Antibody replacements against SdhE

The site on the bacterial FAD assembly factor SdhE posed a mixed chemical problem. Exposed aromatic side chains lay among acidic and basic ones, so an antibody had to cover hydrophobic surface while accommodating both charges. All structures and binding effects described here were model predictions, not experimental findings.

Target sequence: MANRSKLQWLCRRGSLELDIILSRYLERCYDEAPAAEQFLFEALLDLPDTELQRFFIGGQDPIDGGILKIVRTIRSLSAITS

Starting antibody Fv: VH: QVQLQESGPGLVKPSETLSLTCTVSGFSINDDRWHWVRQAPGKGLEWLGVIFNSTISEYNTPFTSRLTISVDTSKNQFSLKLSSVTAADTAVYYCARHDNDNNYHWGQGTLVTVSS VL: EIVLTQSPDFQSVTPKEKVTITCRASQSFFVPIHWYQQKPDQSPKLLIKHYSYRASGIPSRFSGSGSGTDFTLTINSLEAEDAATYYCQQTFSGIWTFGQGTKLEIK

Computed backbone of the complex, before any changes:
Amino acid sequence: MANRSKLQWLCRRGSLELDIILSRYLERCYDEAPAAEQFLFEALLDLPDTELQRFFIGGQDPIDGGILKIVRTIRSLSAITS
Amino acid sequence: QVQLQESGPGLVKPSETLSLTCTVSGFSINDDRWHWVRQAPGKGLEWLGVIFNSTISEYNTPFTSRLTISVDTSKNQFSLKLSSVTAADTAVYYCARHDNDNNYHWGQGTLVTVSS
Amino acid sequence: EIVLTQSPDFQSVTPKEKVTITCRASQSFFVPIHWYQQKPDQSPKLLIKHYSYRASGIPSRFSGSGSGTDFTLTINSLEAEDAATYYCQQTFSGIWTFGQGTKLEIK
Repeated sequence: MANRSKLQWLCRRGSLELDIILSRYLERCYDEAPAAEQFLFEALLDLPDTELQRFFIGGQDPIDGGILKIVRTIRSLSAITS
Repeated sequence: QVQLQESGPGLVKPSETLSLTCTVSGFSINDDRWHWVRQAPGKGLEWLGVIFNSTISEYNTPFTSRLTISVDTSKNQFSLKLSSVTAADTAVYYCARHDNDNNYHWGQGTLVTVSS
Repeated sequence: EIVLTQSPDFQSVTPKEKVTITCRASQSFFVPIHWYQQKPDQSPKLLIKHYSYRASGIPSRFSGSGSGTDFTLTINSLEAEDAATYYCQQTFSGIWTFGQGTKLEIK
């Protein structure tokens, strides 16, 4: 399990929208997620802001199937909590 | 323009502490990730560690007991201290910036020789 | 812990040949691979980021590809100034990992 303070810092991106989307998953889902999903979230945080904006703001799907899985999970969190 | 410049003594005696400073211009030290990397003569690149948010650091496993990376925000600098040095710590030391878009900026490097 | 293994360690090459350098990750990762060139007495220079994107100012003869655990750097039509050591790099959770390097020399 990665350091919480480090993950909180890595969730800070170049836009308020990304900050909220990523931090919400970290706060609500990360600790209870399976280890494989935790790994995918950490991999997602290493992607550039331009890719994250495409996925969460632009609605585009990543080509990588593992990244797609975590992107869909995070998107569903926003739909559930509306 | 982003510029990173390493500075510090070029010669350090065995058992003493190696201390280097990276001065950053063009960006605030409070943003992004700030790394130290070294390269022994004729050898490959060796990542030492990273600091972000002034207090959050990660060190390469062999160095966890000897390495401290710190930030001085008022001077826009980050620093490396490596204690108990030996000849094996002789290397060119680089500082580097890593941003959220995977852009990287490297210093010129500074040679530190550990010798009596 | 991520380990990156490059192949070959060393290659003697003739100008205008196609050169391929491989980088294998010890585990399947979904994170970008970057490639660096380093000439003697110089800082590492970024060539390729995010698997295949050339950094600013990098000639088109350099290309990157791969996925999963296997990645390649290709130099199409090698030039004399391409004699250097090449490193792959991966980041994960703020930590950097470098391959051991591949040295290219001109015959």

Numbering ran sequentially along each chain. Antibody residues are marked heavy or light, and unmarked residues belong to SdhE.

The first mutant changed heavy asparagine 53 to proline in CDR-H2 and light phenylalanine 92 to histidine in CDR-L3. The asparagine had rested on Trp9, the phenylalanine on Phe39, Glu42 and Ala43. Predicted affinity fell, so the starting design remained the current lead. Both new residues kept those contacts and the histidine added a hydrogen bond to Asp46, leaving the decline without a clear explanation.

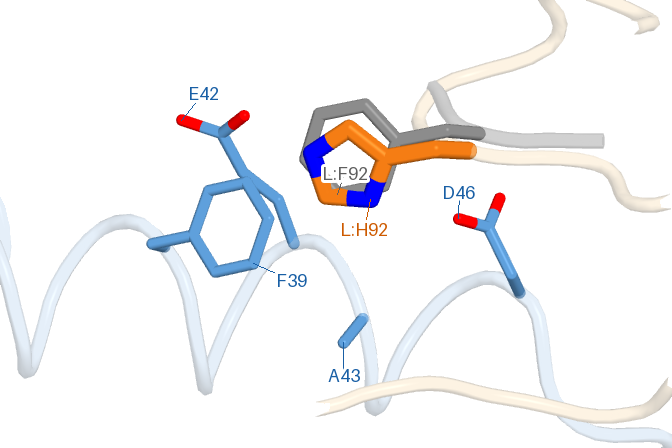
Light phenylalanine 92 to histidine beside Phe39, Glu42, Ala43 and Asp46, with the old side chain gray, the new one orange and target residues blue. In every panel, a dashed line is a polar contact in that particular model; the text follows the consensus of the predictions, so the two can differ.

Next came heavy serine 54 to proline, at a CDR-H2 position with no persistent target contact. Computed binding went up, and the mutant became the current lead. The proline made no lasting contact either, but its ring may have restricted the loop to a useful shape.

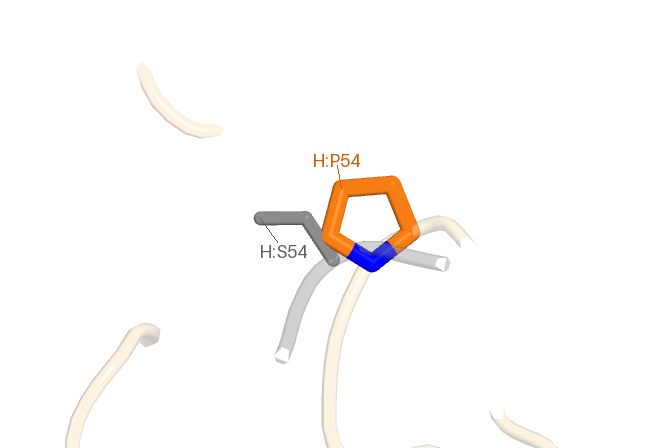
Heavy serine 54 to proline, with no target residue near enough to show.

Heavy aspartate 101 to glutamate in CDR-H3 was paired with light phenylalanine 92 to histidine. The aspartate had hydrogen-bonded to the Asp49 backbone, while the phenylalanine covered Phe39, Glu42 and Ala43. This mutant was predicted to bind more tightly, and both replacements were kept. The glutamate lay against Asp49 and Thr50 and bonded to the Thr50 side chain and backbone, plausibly through its longer reach. The histidine preserved the ring contacts and bonded to Glu42. Either could have supplied the gain.

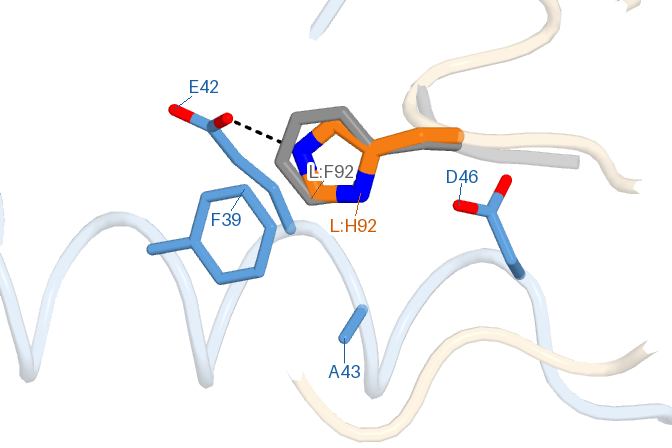
Light phenylalanine 92 to histidine among Phe39, Glu42, Ala43 and Asp46.

The following mutant combined heavy phenylalanine 52 to leucine, heavy isoleucine 56 to methionine, light serine 93 to lysine and light isoleucine 95 to valine. In CDR-H2, heavy Phe52 had contacted Lys6 and Trp9, and heavy Ile56 Ser5 and Lys6. The light Ser93 backbone had bonded to Lys6 and Asp46, while light Ile95 only grazed Lys6. Predicted affinity fell sharply. The new lysine formed a salt bridge with Glu42, but the leucine and heavy Glu58 no longer nestled against Lys6, which may have outweighed it.

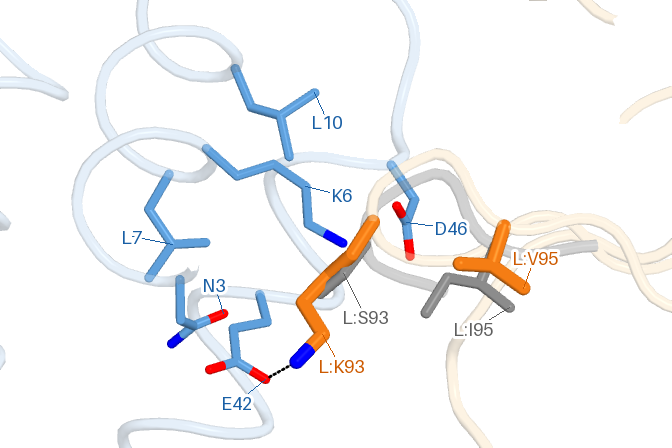
Light serine 93 to lysine and light isoleucine 95 to valine near Lys6, Glu42 and Asp46.

Heavy glutamate 101 to asparagine was tried with light threonine 91 to lysine. The glutamate had held Asp49 and Thr50, and the threonine had leaned on Asp46. The pair was computed to be strongly unfavorable. The asparagine kept only a bond to the Asp49 backbone, and the lysine scarcely met Asp46 despite its opposite charge, suggesting that fit mattered more than charge.

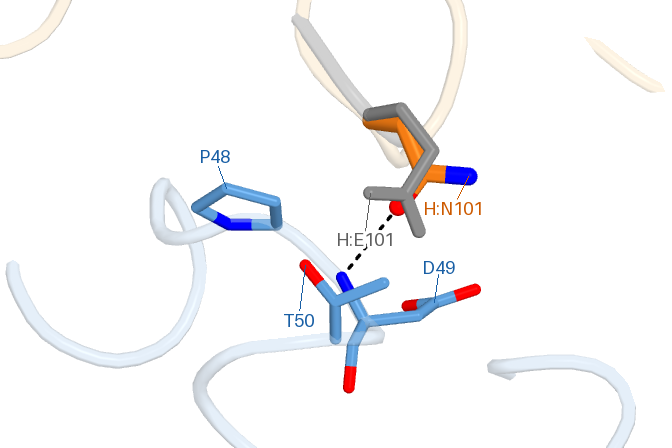
Heavy glutamate 101 to asparagine beside Pro48, Asp49 and Thr50.

Heavy phenylalanine 52 to isoleucine and light threonine 91 to asparagine altered the ring against Lys6 and Trp9 and the side chain against Asp46. Computed binding went down. The isoleucine retained both partners, but the asparagine hardly reached Asp46. Losing either the flat aromatic face or the threonine's fit could have been responsible.

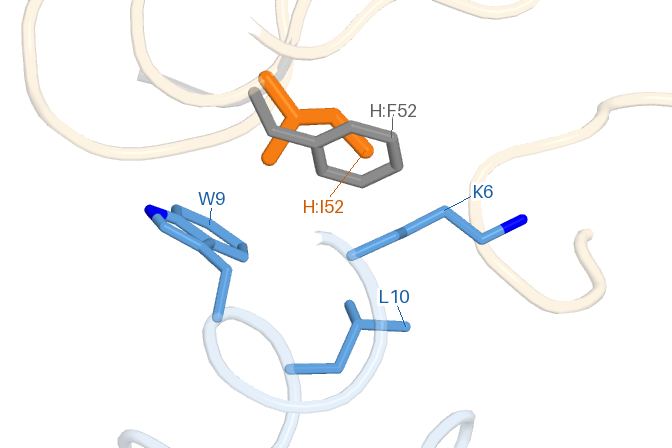
Heavy phenylalanine 52 to isoleucine beside Lys6, Trp9 and Leu10.

Another mutant carried heavy aspartate 31 to glycine, heavy glutamate 101 to aspartate, light histidine 92 to glutamine and light serine 93 to glycine. In that order, the old residues had brushed Trp9, held Asp49 and Thr50, covered the Phe39 patch, and bonded through backbone to Lys6 and Asp46. The combination was predicted to be highly deleterious. Light Gly93 kept the backbone bonds, but heavy Asp101 lost the Thr50 side chain and light Gln92 largely left its patch, probably loosening both regions.

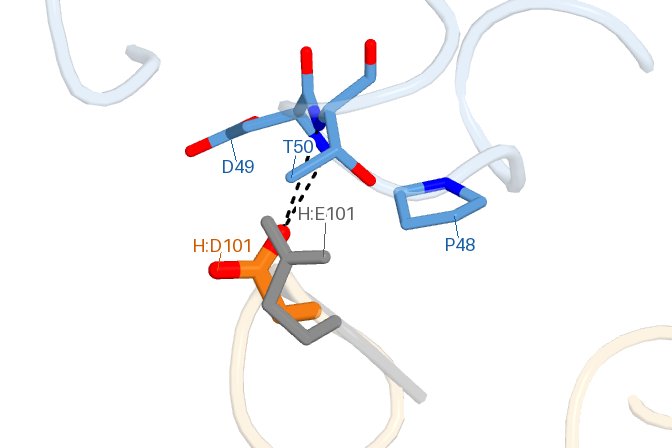
Heavy glutamate 101 to aspartate beside Pro48, Asp49 and Thr50.

Heavy asparagine 53 to proline and heavy isoleucine 56 to valine were then joined by light phenylalanine 29 to tyrosine and light proline 32 to asparagine in CDR-L1. Heavy Asn53 had skimmed Trp9, heavy Ile56 had contacted Ser5 and Lys6, light Phe29 had rested on Phe39, and light Pro32 had grazed Asp46 and Leu47. Predicted affinity rose, and all four entered the current lead.

Heavy Pro53 settled against Trp9 and bonded to it through its backbone, the valine kept both neighbors, and the tyrosine added Ala36. Light Asn32 hydrogen-bonded to the side chain and backbone of Asp46, which also gained a bond from light Thr91. Giving that carboxylate polar partners may have helped, although no replacement was isolated.

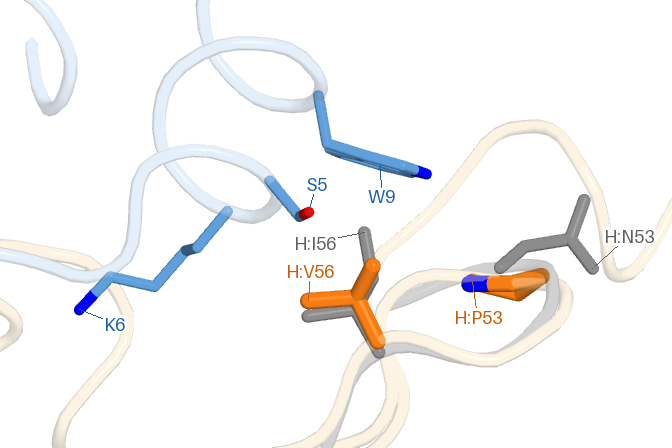
Heavy isoleucine 56 to valine and heavy asparagine 53 to proline near Ser5, Lys6 and Trp9.

Light histidine 92 to serine and light serine 93 to lysine replaced the ring on Phe39, Glu42 and Ala43 and a hydrogen-bond partner of Lys6. The mutant was predicted to bind more weakly. Although the lysine reached Phe39, the new serine seemed too small to fill the ring's place, and the Asp46 side chain lost its bonds to light Asn32 and light Thr91.

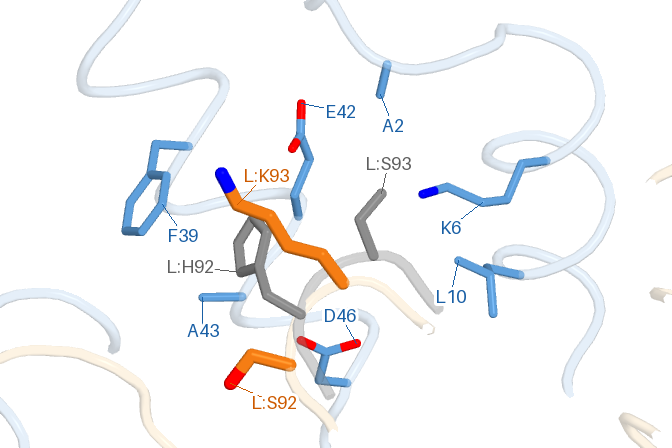
Light histidine 92 to serine and light serine 93 to lysine near Lys6, Phe39, Glu42 and Asp46.

The next combination was heavy asparagine 30 to isoleucine, heavy proline 53 to tryptophan, light threonine 91 to arginine and light histidine 92 to arginine. Both heavy residues had touched Trp9, the asparagine only faintly, while the threonine had bonded to Asp46 and the histidine to Glu42. Computed binding went down steeply. The complex could not be modelled reliably, so crowding by the larger side chains remained a guess.

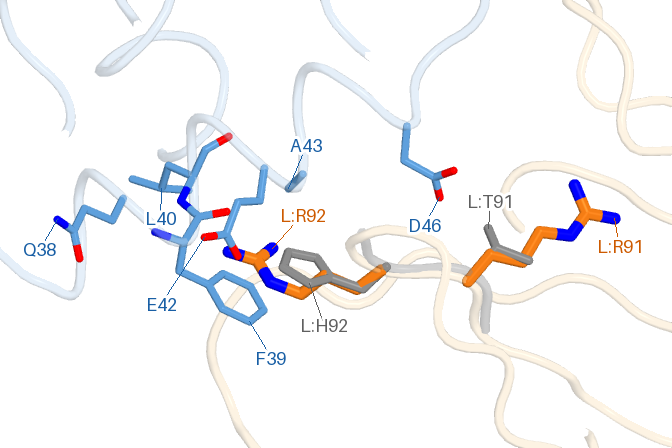
Light threonine 91 to arginine and light histidine 92 to arginine, overlaid on the earlier pose near Phe39, Glu42 and Asp46.

Heavy phenylalanine 52 to aspartate accompanied light tyrosine 29 to aspartate. The phenylalanine had covered Lys6, Trp9 and Leu10, the tyrosine Ala36 and Phe39. Predicted affinity fell greatly. No dependable binding geometry emerged, but carboxylates would presumably have been costly to bury against these largely hydrophobic patches.

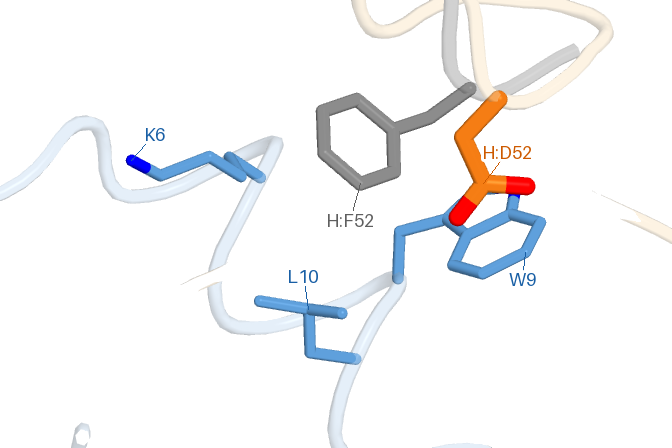
Heavy phenylalanine 52 to aspartate, overlaid on the earlier pose beside Lys6, Trp9 and Leu10.

Heavy proline 53 to methionine, heavy asparagine 100 to lysine, heavy glutamate 101 to leucine and light histidine 92 to asparagine came together. The proline had engaged Trp9, the CDR-H3 pair the Asp49 and Thr50 region, and the histidine the Phe39 patch. The set was computed to be very unfavorable. The methionine and lysine both met Trp9, and the lysine bonded to the Arg12 backbone, but the leucine found no stable partner and light Asn92 only skimmed its patch. Releasing Asp49 and Thr50 likely contributed.

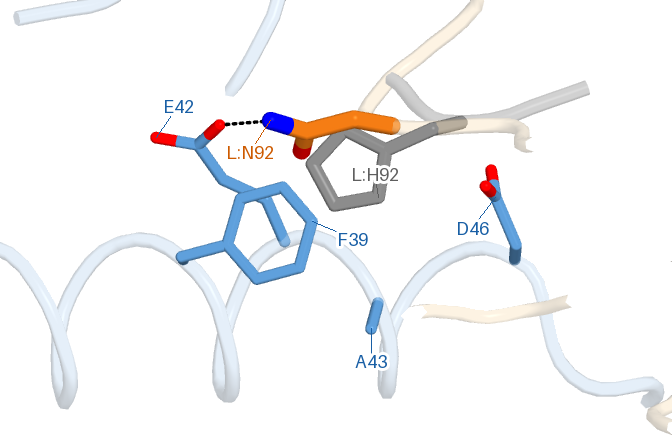
Light histidine 92 to asparagine beside Phe39, Glu42, Ala43 and Asp46.

Heavy phenylalanine 52 to tryptophan and heavy asparagine 100 to serine changed the ring on Lys6, Trp9 and Leu10 and a side chain on Asp49. Predicted affinity fell. The larger ring missed Leu10, and the serine held Asp49 through backbone alone, so looser packing at either site could have accounted for it.

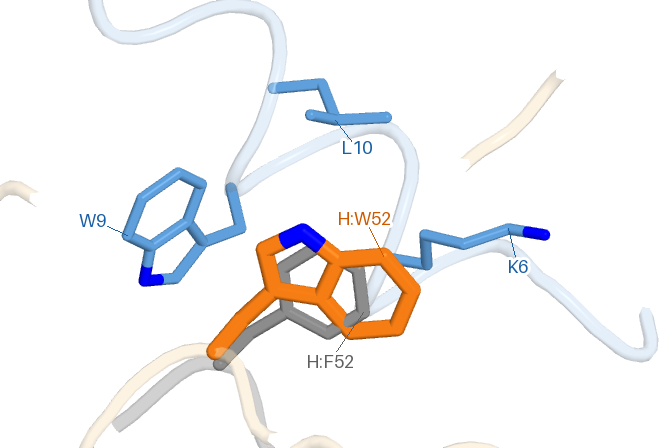
Heavy phenylalanine 52 to tryptophan beside Lys6, Trp9 and Leu10.

Light serine 93 to arginine was tested alone, where both backbone and side chain had bonded to Lys6. The mutant was predicted to bind far more weakly. The arginine formed a salt bridge with Glu42, while light His92 lost its bond to that residue. Competition for Glu42, or a bulky cation beside Lys6, may have been the cost.

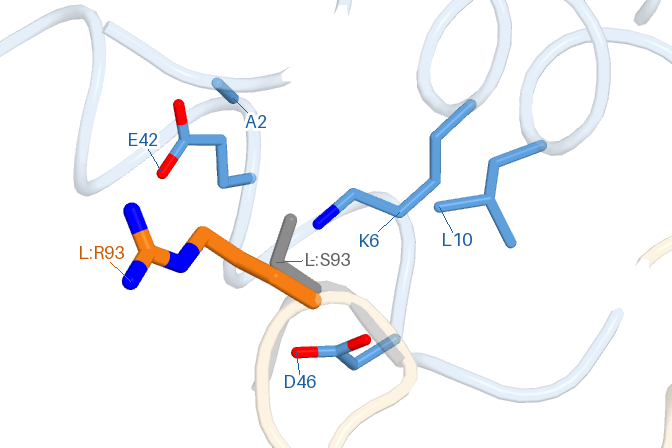
Light serine 93 to arginine near Lys6, Glu42 and Asp46.

Heavy valine 56 to isoleucine restored the original residue against Ser5 and Lys6. The replacement was predicted to be roughly neutral, and the current lead kept valine. Isoleucine also reached Trp9, but the extra carbon apparently added little.

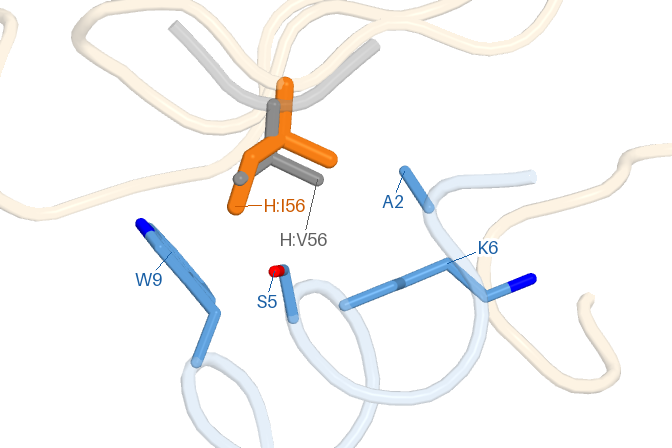
Heavy valine 56 to isoleucine beside Ser5, Lys6 and Trp9.

Heavy glutamate 101 to aspartate and light histidine 92 to phenylalanine reverted the residues bonded to Thr50 and Glu42. Computed binding went down. The aspartate retained its bonds to the target backbone and the phenylalanine its ring contacts, but neither bonded to those side chains, and Asp46 lost bonds from light Asn32 and light Thr91. These polar contacts probably mattered.

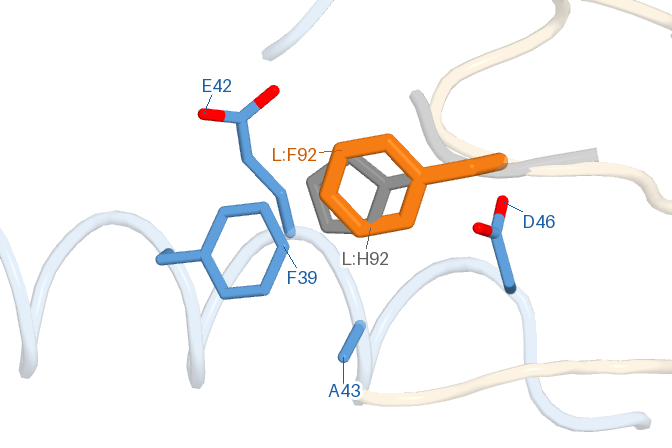
Light histidine 92 to phenylalanine beside Phe39, Glu42, Ala43 and Asp46.

Heavy aspartate 31 to valine and heavy arginine 33 to tryptophan in CDR-H1 were combined with heavy valine 56 to glutamine and heavy glutamate 101 to arginine. The aspartate had grazed Trp9, the arginine had lain on Trp9 and Leu10, the valine on Ser5 and Lys6, and the glutamate had bonded to Asp49 and Thr50. Predicted affinity fell a long way. No trustworthy pose was available to explain this, though arginine was unlikely to replace glutamate as a hydrogen-bond acceptor.

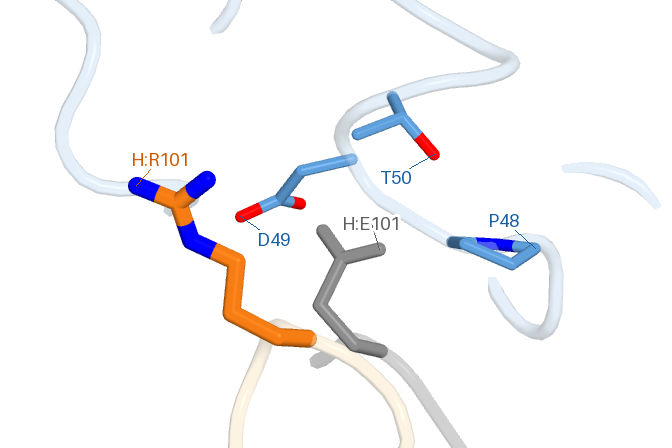
Heavy glutamate 101 to arginine, overlaid on the earlier pose beside Pro48, Asp49 and Thr50.

The best design was the eighth mutant, predicted to bind far more tightly than the start, with a confidently modelled interface. It carried heavy Pro53, Pro54, Val56 and Glu101, and light Tyr29, Asn32 and His92.

Final sequence: VH: QVQLQESGPGLVKPSETLSLTCTVSGFSINDDRWHWVRQAPGKGLEWLGVIFPPTVSEYNTPFTSRLTISVDTSKNQFSLKLSSVTAADTAVYYCARHDNENNYHWGQGTLVTVSS VL: EIVLTQSPDFQSVTPKEKVTITCRASQSYFVNIHWYQQKPDQSPKLLIKHYSYRASGIPSRFSGSGSGTDFTLTINSLEAEDAATYYCQQTHSGIWTFGQGTKLEIK

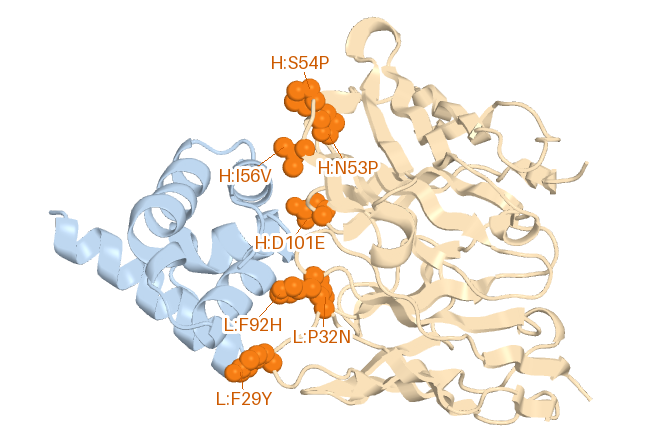
The final complex, with SdhE pale blue, the antibody pale orange and side chains that differ from the start as orange spheres.

Around Lys6, Trp9 and Leu10, the predictions favored a phenyl ring at heavy 52, supported by heavy Arg33 and a salt bridge from heavy Glu58 to Lys6. Proline suited heavy 54, valine or isoleucine suited heavy 56, and proline at heavy 53 had mixed results in combinations. At Asp49 and Thr50, they favored heavy Asn100 and a long hydrogen-bond acceptor, glutamate, at heavy 101, despite the nearby negative charge. From Phe39 to Asp46, they favored an aromatic ring at light 29, a hydrogen-bonding ring at light 92, and small neutral polar side chains at light 32, 91 and 93. They disfavored mutants that removed those rings, shortened heavy 101, or put lysine or arginine at light 91 to 93, even when a salt bridge formed.